# Designing a minibinder for a Bacillota thioesterase domain-containing protein

This site poses a mixed chemical problem: flexible, positively charged side chains and exposed backbone groups lie beside a hydrophobic patch. A binder has to cover the greasy surface while compensating polar groups for the water they lose. The target was a thioesterase domain-containing protein from Bacillota, possibly just one domain of it, and the binder was a 90-residue helical minibinder.

Target sequence: MGKVKTTEEIKKMEEEIRQNIKEIESRQPDHLYQKLKMEFYDWDYEERSVTVRYPVLDWELNHMKSMHGGIIASAIDTTSGITTSHFANHTITPTISININYLSPAMDGDAMLVKAKIDRMGKRLVNLTTNCYSENSGNVIATATVNFMLVGKQ

Starting binder: SNSGGLSPEQLEELVDQILPDAELFIDEVANGLNDEEAGALVGDPDYTISDVIDDLEIIAEVFPKNAEQAQRLVVAGKVAKAQSEAREAQ

Predicted starting complex, target first:
Amino acid sequence: MGKVKTTEEIKKMEEEIRQNIKEIESRQPDHLYQKLKMEFYDWDYEERSVTVRYPVLDWELNHMKSMHGGIIASAIDTTSGITTSHFANHTITPTISININYLSPAMDGDAMLVKAKIDRMGKRLVNLTTNCYSENSGNVIATATVNFMLVGKQ
Amino acid sequence: SNSGGLSPEQLEELVDQILPDAELFIDEVANGLNDEEAGALVGDPDYTISDVIDDLEIIAEVFPKNAEQAQRLVVAGKVAKAQSEAREAQ
């Protein structure tokens, strides 16, 4: 990490994350990113993490009234990309792999907090741990490891 | 991020580019170069020994065909890093 950042620099970095989320949602209206209804939740400069809130929406439910595993995977991929883009200076991040353990359901009436933390970032590759938590209970919905390639700038 | 990933050919090409560069970088740091000098030789003056080790550790985890070679290079990289740090402390 570099030198200790000022309060104003931290606020500017946070605003960059919030604006990136809005840009992702607006880039392709009526596509997945817009339909997920992503909300910035928190971030940590020293940990290199971003947390995004995903409400559990009716269209996402499987027959058991919980968020479909594929939607959970999409939230993991998207949050990991947001985190990497921010800390890797807006590098393009093709997905190499996402490895998920599904541990408890994301139920109707809840929201999923997805926290993506960069564990290891080289020059050409990045590895993240991205975990999902119930907003209501704090229970772990899923754990994941994510690997991206770093290719150029956006 | 981009969904859909890379083709097997693109993944192989990526690893084929990283491994030789990483090996040269590590050898040159072990021979006394700093990160900037070693990075310049592989065409990336912003590359650091820590970045090299991080790339190699990811390769060792993600690409089974390359894991043994990548792990060998991780060990060599960590040794070179320790040598470089010892030089800077003097």

Every structure and outcome here reflects a computational prediction of the interface, and none was measured in a lab. Each candidate was made from the running best and compared with it. All mutations were in the binder, and residues numbered above 90 always belong to the target.

## Candidate 1: aspartate 21 to tryptophan, aspartate 55 to threonine

Predicted affinity decreased sharply. Asp21, in helix 1, had formed a salt bridge with target Arg124, while Asp55, in helix 3, had hydrogen-bonded to the backbone of Lys123, Arg124 and Leu125. The candidate could not be placed reliably, plausibly because this basic loop had lost both carboxylate partners.

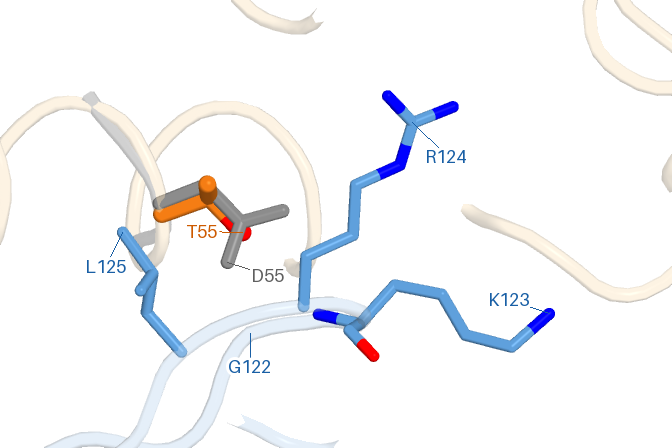
Aspartate 55 to threonine, overlaid on the earlier pose near target Gly122 to Leu125, with the old side chain gray, the new one orange and the target blue. In every panel, a dashed line is a polar contact in that particular model; some don't hold up in repeat predictions, and the text doesn't count them.

## Candidate 2: leucine 14 to arginine, tyrosine 47 to alanine

This pair brought a large decrease in predicted affinity. Arg14 kept leucine's contact with target Met149 and added Val151, but Ala47 lost the tyrosine's packing against Lys123. The binder shifted, and its Asp44 salt bridge to Lys123 broke. Either the missing ring or a charge on hydrophobic surface could have been responsible.

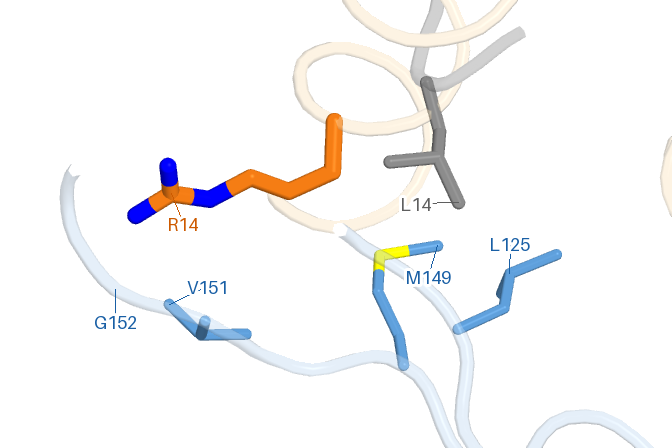
Leucine 14 to arginine beside target Leu125, Met149 and Val151.

## Candidate 3: leucine 6 to valine, aspartate 55 to methionine

Predicted affinity fell steeply, and no dependable binding arrangement emerged. Leu6, in the opening loop, had rested on target Pro94 and Met149. Valine has less reach, and methionine cannot reproduce a carboxylate's hydrogen bonds to backbone, so both may have hurt.

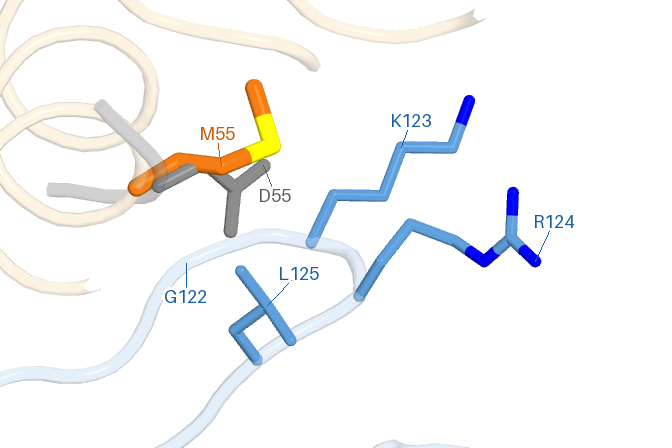
Aspartate 55 to methionine at target Gly122 to Leu125.

## Candidate 4: aspartate 55 to glutamate, glutamate 61 to isoleucine

Predicted affinity was essentially unchanged, so the starting design stayed. Glu55 preserved the backbone hydrogen bonds to target Lys123, Arg124 and Leu125, suggesting that the carboxylate mattered more than side-chain length. Position 61 remained peripheral, and binder Asp54 lost its salt bridge to Arg120.

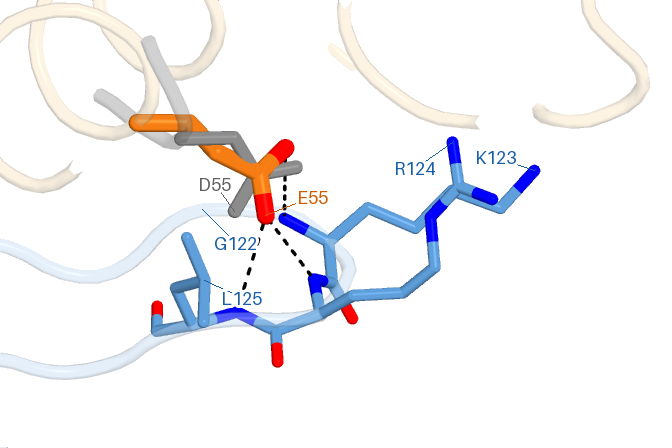
Aspartate 55 to glutamate at target Gly122 to Leu125.

## Candidate 5: tyrosine 47 to tryptophan, aspartate 55 to methionine

The result was a large drop in predicted affinity, with the binder's placement uncertain. A bulkier ring may have fitted poorly where loop residue Tyr47 had met target Lys123, but losing the carboxylate at 55 was the feature shared with candidates 1 and 3.

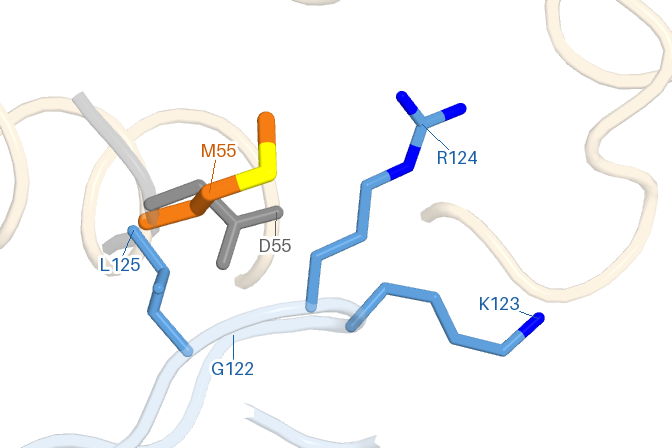
Aspartate 55 to methionine, overlaid on the earlier pose near target Gly122 to Leu125.

## Candidate 6: aspartate 51 to tyrosine, glutamate 61 to threonine

Predicted affinity decreased greatly. On helix 3, Asp51 had lain against target Gly122, while Glu61 only grazed Asn127. Tyrosine might have crowded the target loop, though there was no trustworthy pose to confirm that.

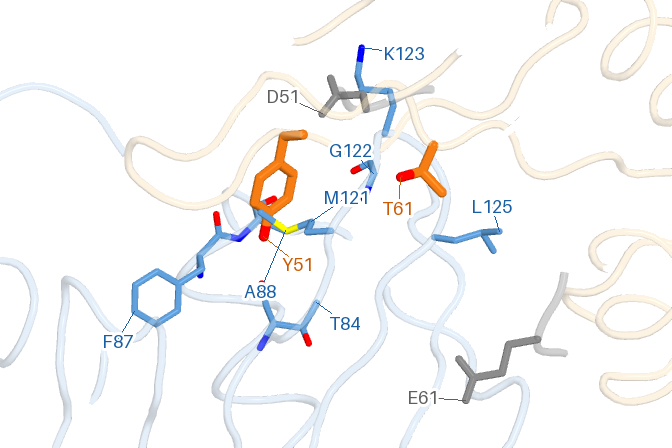
Aspartate 51 to tyrosine and glutamate 61 to threonine, overlaid on the earlier pose with target Phe87, Met121, Gly122 and Lys123.

## Candidate 7: aspartate 51 to glutamine, alanine 76 to leucine

Predicted affinity increased, and this became the running best. Gln51 kept the contact with target Gly122 and also reached Lys123, while Glu61 replaced Asp54 as the salt-bridge partner of Arg120. Position 76, in helix 4, had no lasting target contact before or after, so any contribution was presumably indirect.

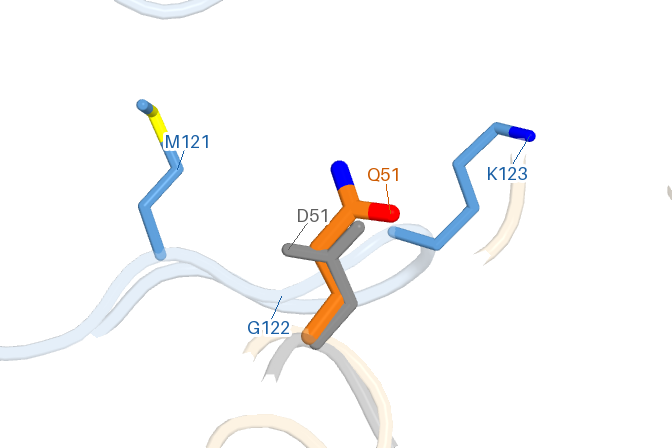
Aspartate 51 to glutamine near target Met121, Gly122 and Lys123.

## Candidate 8: leucine 11 to isoleucine, leucine 14 to tyrosine

Predicted affinity rose, and both helix 1 mutations were carried forward. Position 11 stayed against target Ile96. Where Leu14 had touched only Met149, Tyr14 also packed against Arg124 and Leu125 and hydrogen-bonded to the backbone of Arg124 and Leu150. A ring tipped with a hydroxyl suits such mixed surface, although its effect was not isolated.

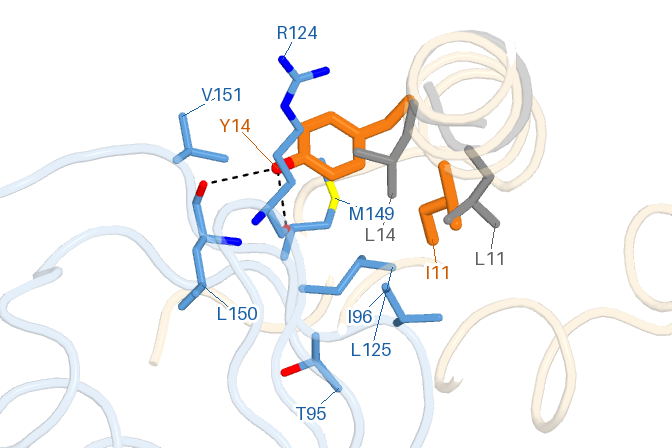
Leucine 14 to tyrosine and leucine 11 to isoleucine with target Ile96, Arg124, Met149 and Leu150.

## Candidate 9: tyrosine 47 to phenylalanine, phenylalanine 63 to glutamine

These loop mutations decreased predicted affinity. Phe47 still met target Lys123 but no longer Arg124, and Gln63 gave up the phenylalanine's contact with Ile96. Uncovering that hydrophobic residue was a plausible cost, as was removing the hydroxyl.

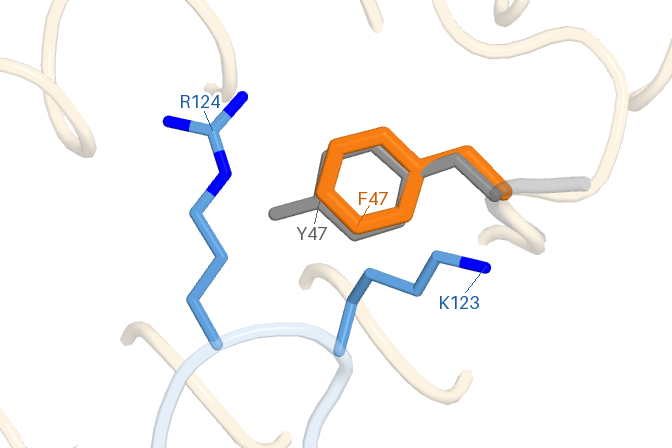
Tyrosine 47 to phenylalanine beside target Lys123 and Arg124.

## Candidate 10: tyrosine 14 to lysine, glutamine 51 to aspartate

Predicted affinity held about level, and the running best stood. Lys14 retained only the contact with target Met149, while Asp51 touched the same residues as glutamine. The restored Asp54 salt bridge to Arg120 and new Ile11 packing against Met149 may have offset the tyrosine's lost hydrogen bonds.

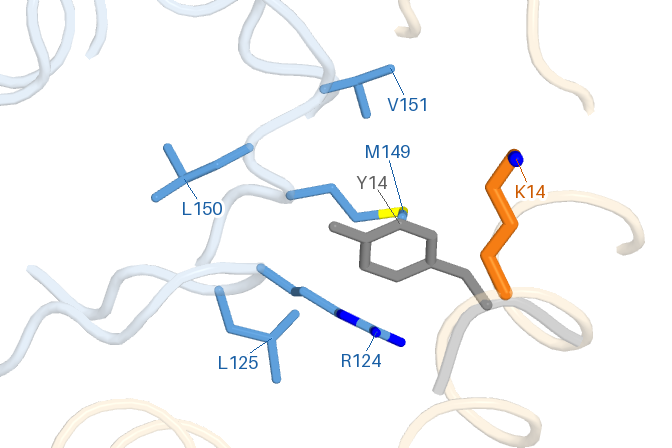
Tyrosine 14 to lysine among target Arg124, Leu125, Met149 and Leu150.

## Candidate 11: proline 20 to alanine, glutamine 51 to aspartate

An increase in predicted affinity made this the running best. Asp51 still touched target Gly122 and Lys123, and Arg120 switched from binder Glu61 back to Asp54. Position 20 made no persistent target contact, but replacing proline may have steadied helix 1. Swaps in both directions at 51 had now accompanied gains, so neither residue was clearly preferable.

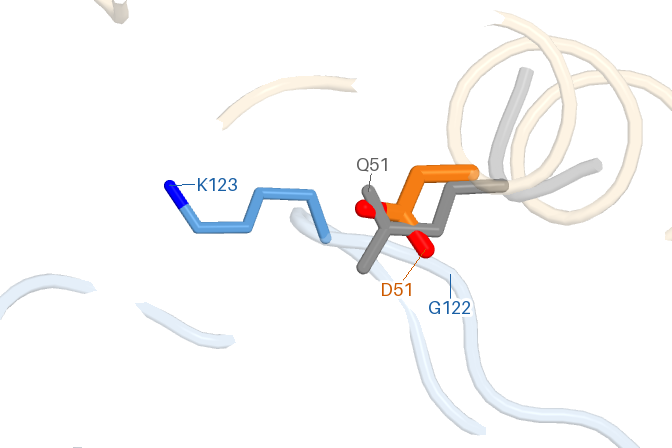
Glutamine 51 to aspartate near target Gly122 and Lys123.

## Candidate 12: asparagine 2 to tyrosine, glycine 4 to leucine

Little changed in predicted affinity, and neither mutation was kept. Asn2 had hydrogen-bonded to the backbone of target Asp77, whereas Tyr2 merely brushed Thr95. Position 4 remained without a stable contact. The binder's tip seemed to contribute little.

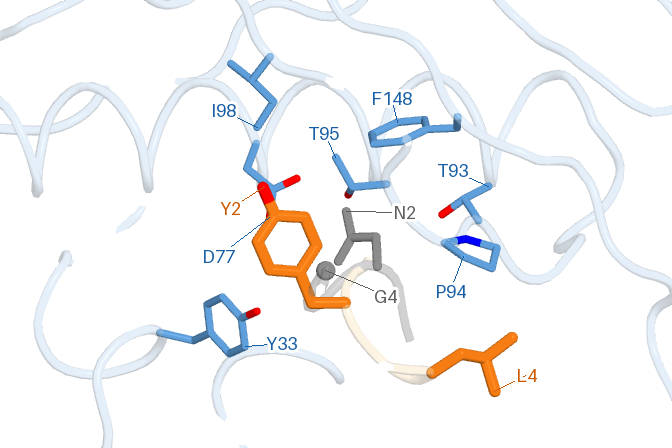
Asparagine 2 to tyrosine and glycine 4 to leucine near target Asp77, Thr93 and Thr95.

## Candidate 13: isoleucine 11 to threonine, valine 42 to aspartate

Predicted affinity went down. The smaller, more polar Thr11 kept target Met149 but lost Ile96. In helix 2, Val42 had skimmed Arg124, and Asp42 formed no salt bridge there. Binder Tyr14 and Tyr47 also lost some packing, so reduced surface coverage was a likely cause.

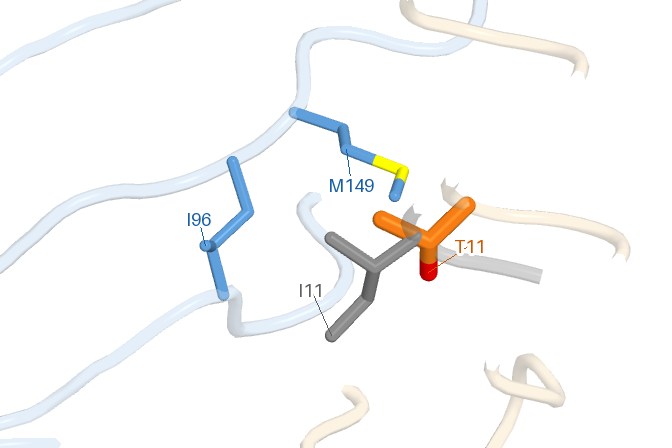
Isoleucine 11 to threonine beside target Ile96 and Met149.

## Candidate 14: tyrosine 14 to leucine, isoleucine 18 to phenylalanine

Together these greatly decreased predicted affinity. Leu14 lost the backbone hydrogen bonds and touched only target Met149. One helical turn away, Phe18 kept isoleucine's contact with Arg124 but not Leu125. Both positions thus let go of Leu125, probably loosening helix 1's fit.

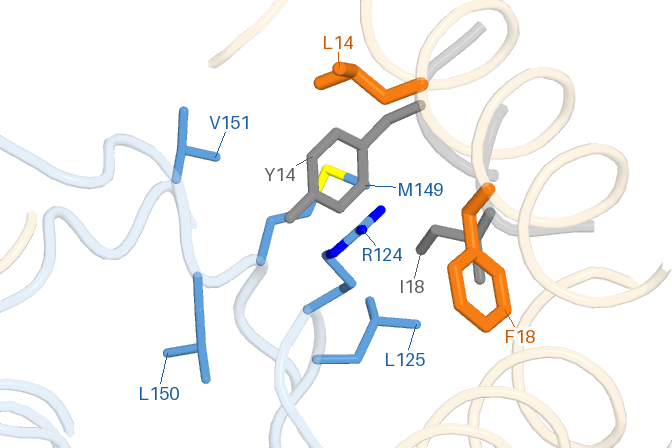
Tyrosine 14 to leucine and isoleucine 18 to phenylalanine near target Arg124, Leu125 and Met149.

## Candidate 15: glutamine 10 to aspartate, glutamine 17 to glutamate

Predicted affinity stayed about the same, and the pair was not retained. Before and after, these helix 1 positions only grazed target Met149 and Arg124, respectively. Extra negative charge apparently offered little without a close partner.

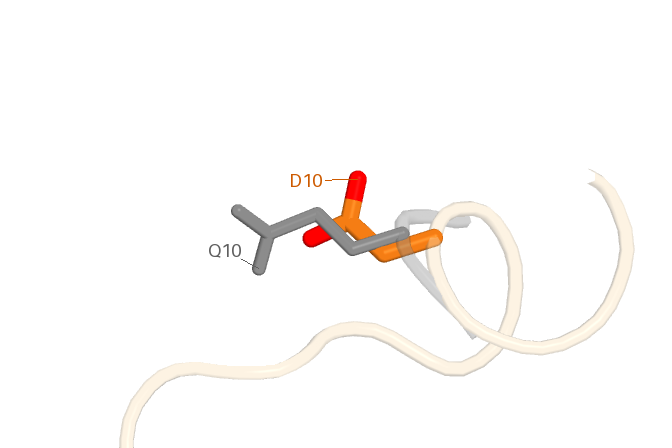
Glutamine 10 to aspartate, with no target residue near enough to draw.

## Candidate 16: tyrosine 14 to leucine, isoleucine 58 to leucine

A steep decrease in predicted affinity followed. Leu58, in helix 3, preserved the contacts with target Arg120, Leu125, Val126 and Asn127, while Leu14 again kept only Met149. Binder Leu6, Ile11 and Ile18 lost packing too. That pointed toward position 14, without excluding an effect of shape at 58.

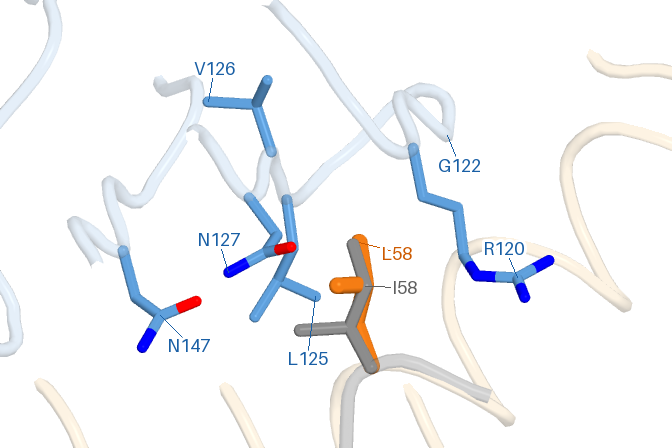
Isoleucine 58 to leucine among target Arg120, Leu125, Val126 and Asn127.

## Candidate 17: isoleucine 18 to phenylalanine, phenylalanine 63 to leucine

Predicted affinity dropped sharply. Leu63 still covered target Ile96, but Phe18 again lost Leu125, and neighboring Tyr14 lost its packing and hydrogen bond with Arg124. The added ring may have disturbed the tyrosine's seating.

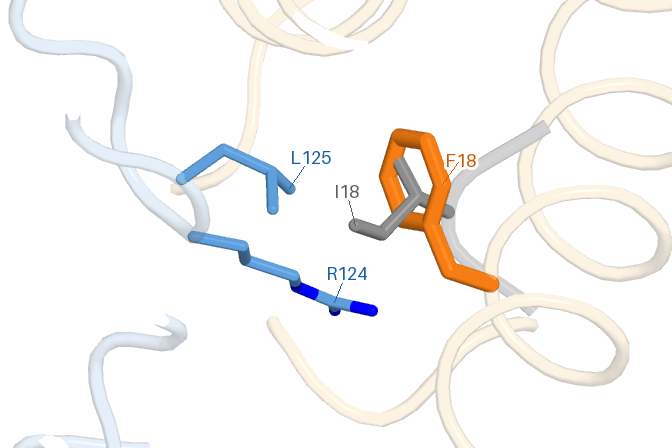
Isoleucine 18 to phenylalanine beside target Arg124 and Leu125.

## Candidate 18: glutamate 57 to glutamine, glutamate 61 to serine

There was no appreciable change in predicted affinity, and the running best remained. Gln57 kept its packing against target Arg120 and added a hydrogen bond, while Ser61 lost a marginal contact with Asn127. Neither helix 3 charge appeared necessary.

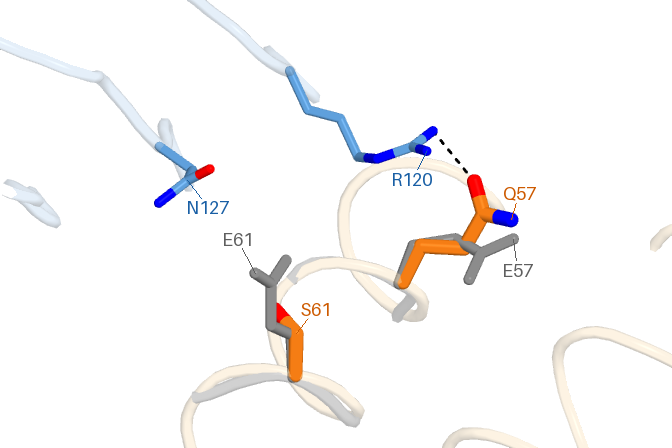
Glutamate 57 to glutamine and glutamate 61 to serine near target Arg120 and Asn127.

## The overall best and what this target wants

Candidate 11 was the overall best, with predicted affinity far above the start and a confidently modelled interface. It carried leucine 11 to isoleucine, leucine 14 to tyrosine, proline 20 to alanine and alanine 76 to leucine.

Final binder: SNSGGLSPEQIEEYVDQILADAELFIDEVANGLNDEEAGALVGDPDYTISDVIDDLEIIAEVFPKNAEQAQRLVVLGKVAKAQSEAREAQ

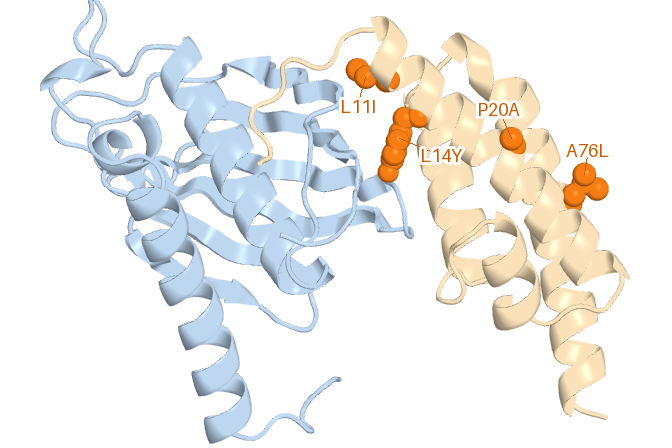
The final complex, with the target pale blue, the binder pale orange and side chains differing from the start as orange spheres.

Since mutations came in pairs, single-position preferences are inferences. The predictions favor a carboxylate at binder position 55 facing the backbone of target Lys123 to Leu125. Around it, the best design paired Asp21, Asp44 and Asp54 with Arg124, Lys123 and Arg120, respectively, and laid Tyr47 along that loop.

They also favor Tyr14 for combined packing and hydrogen bonding, although lysine was tolerated in one pairing, along with isoleucines at 18 and 58 against target Leu125 and hydrophobic residues at 11 and 63 over Ile96. They argue against threonine or methionine at 55, phenylalanine at 18, a return to leucine at 14, polar residues at 11 or 63, and probably tyrosine at 51.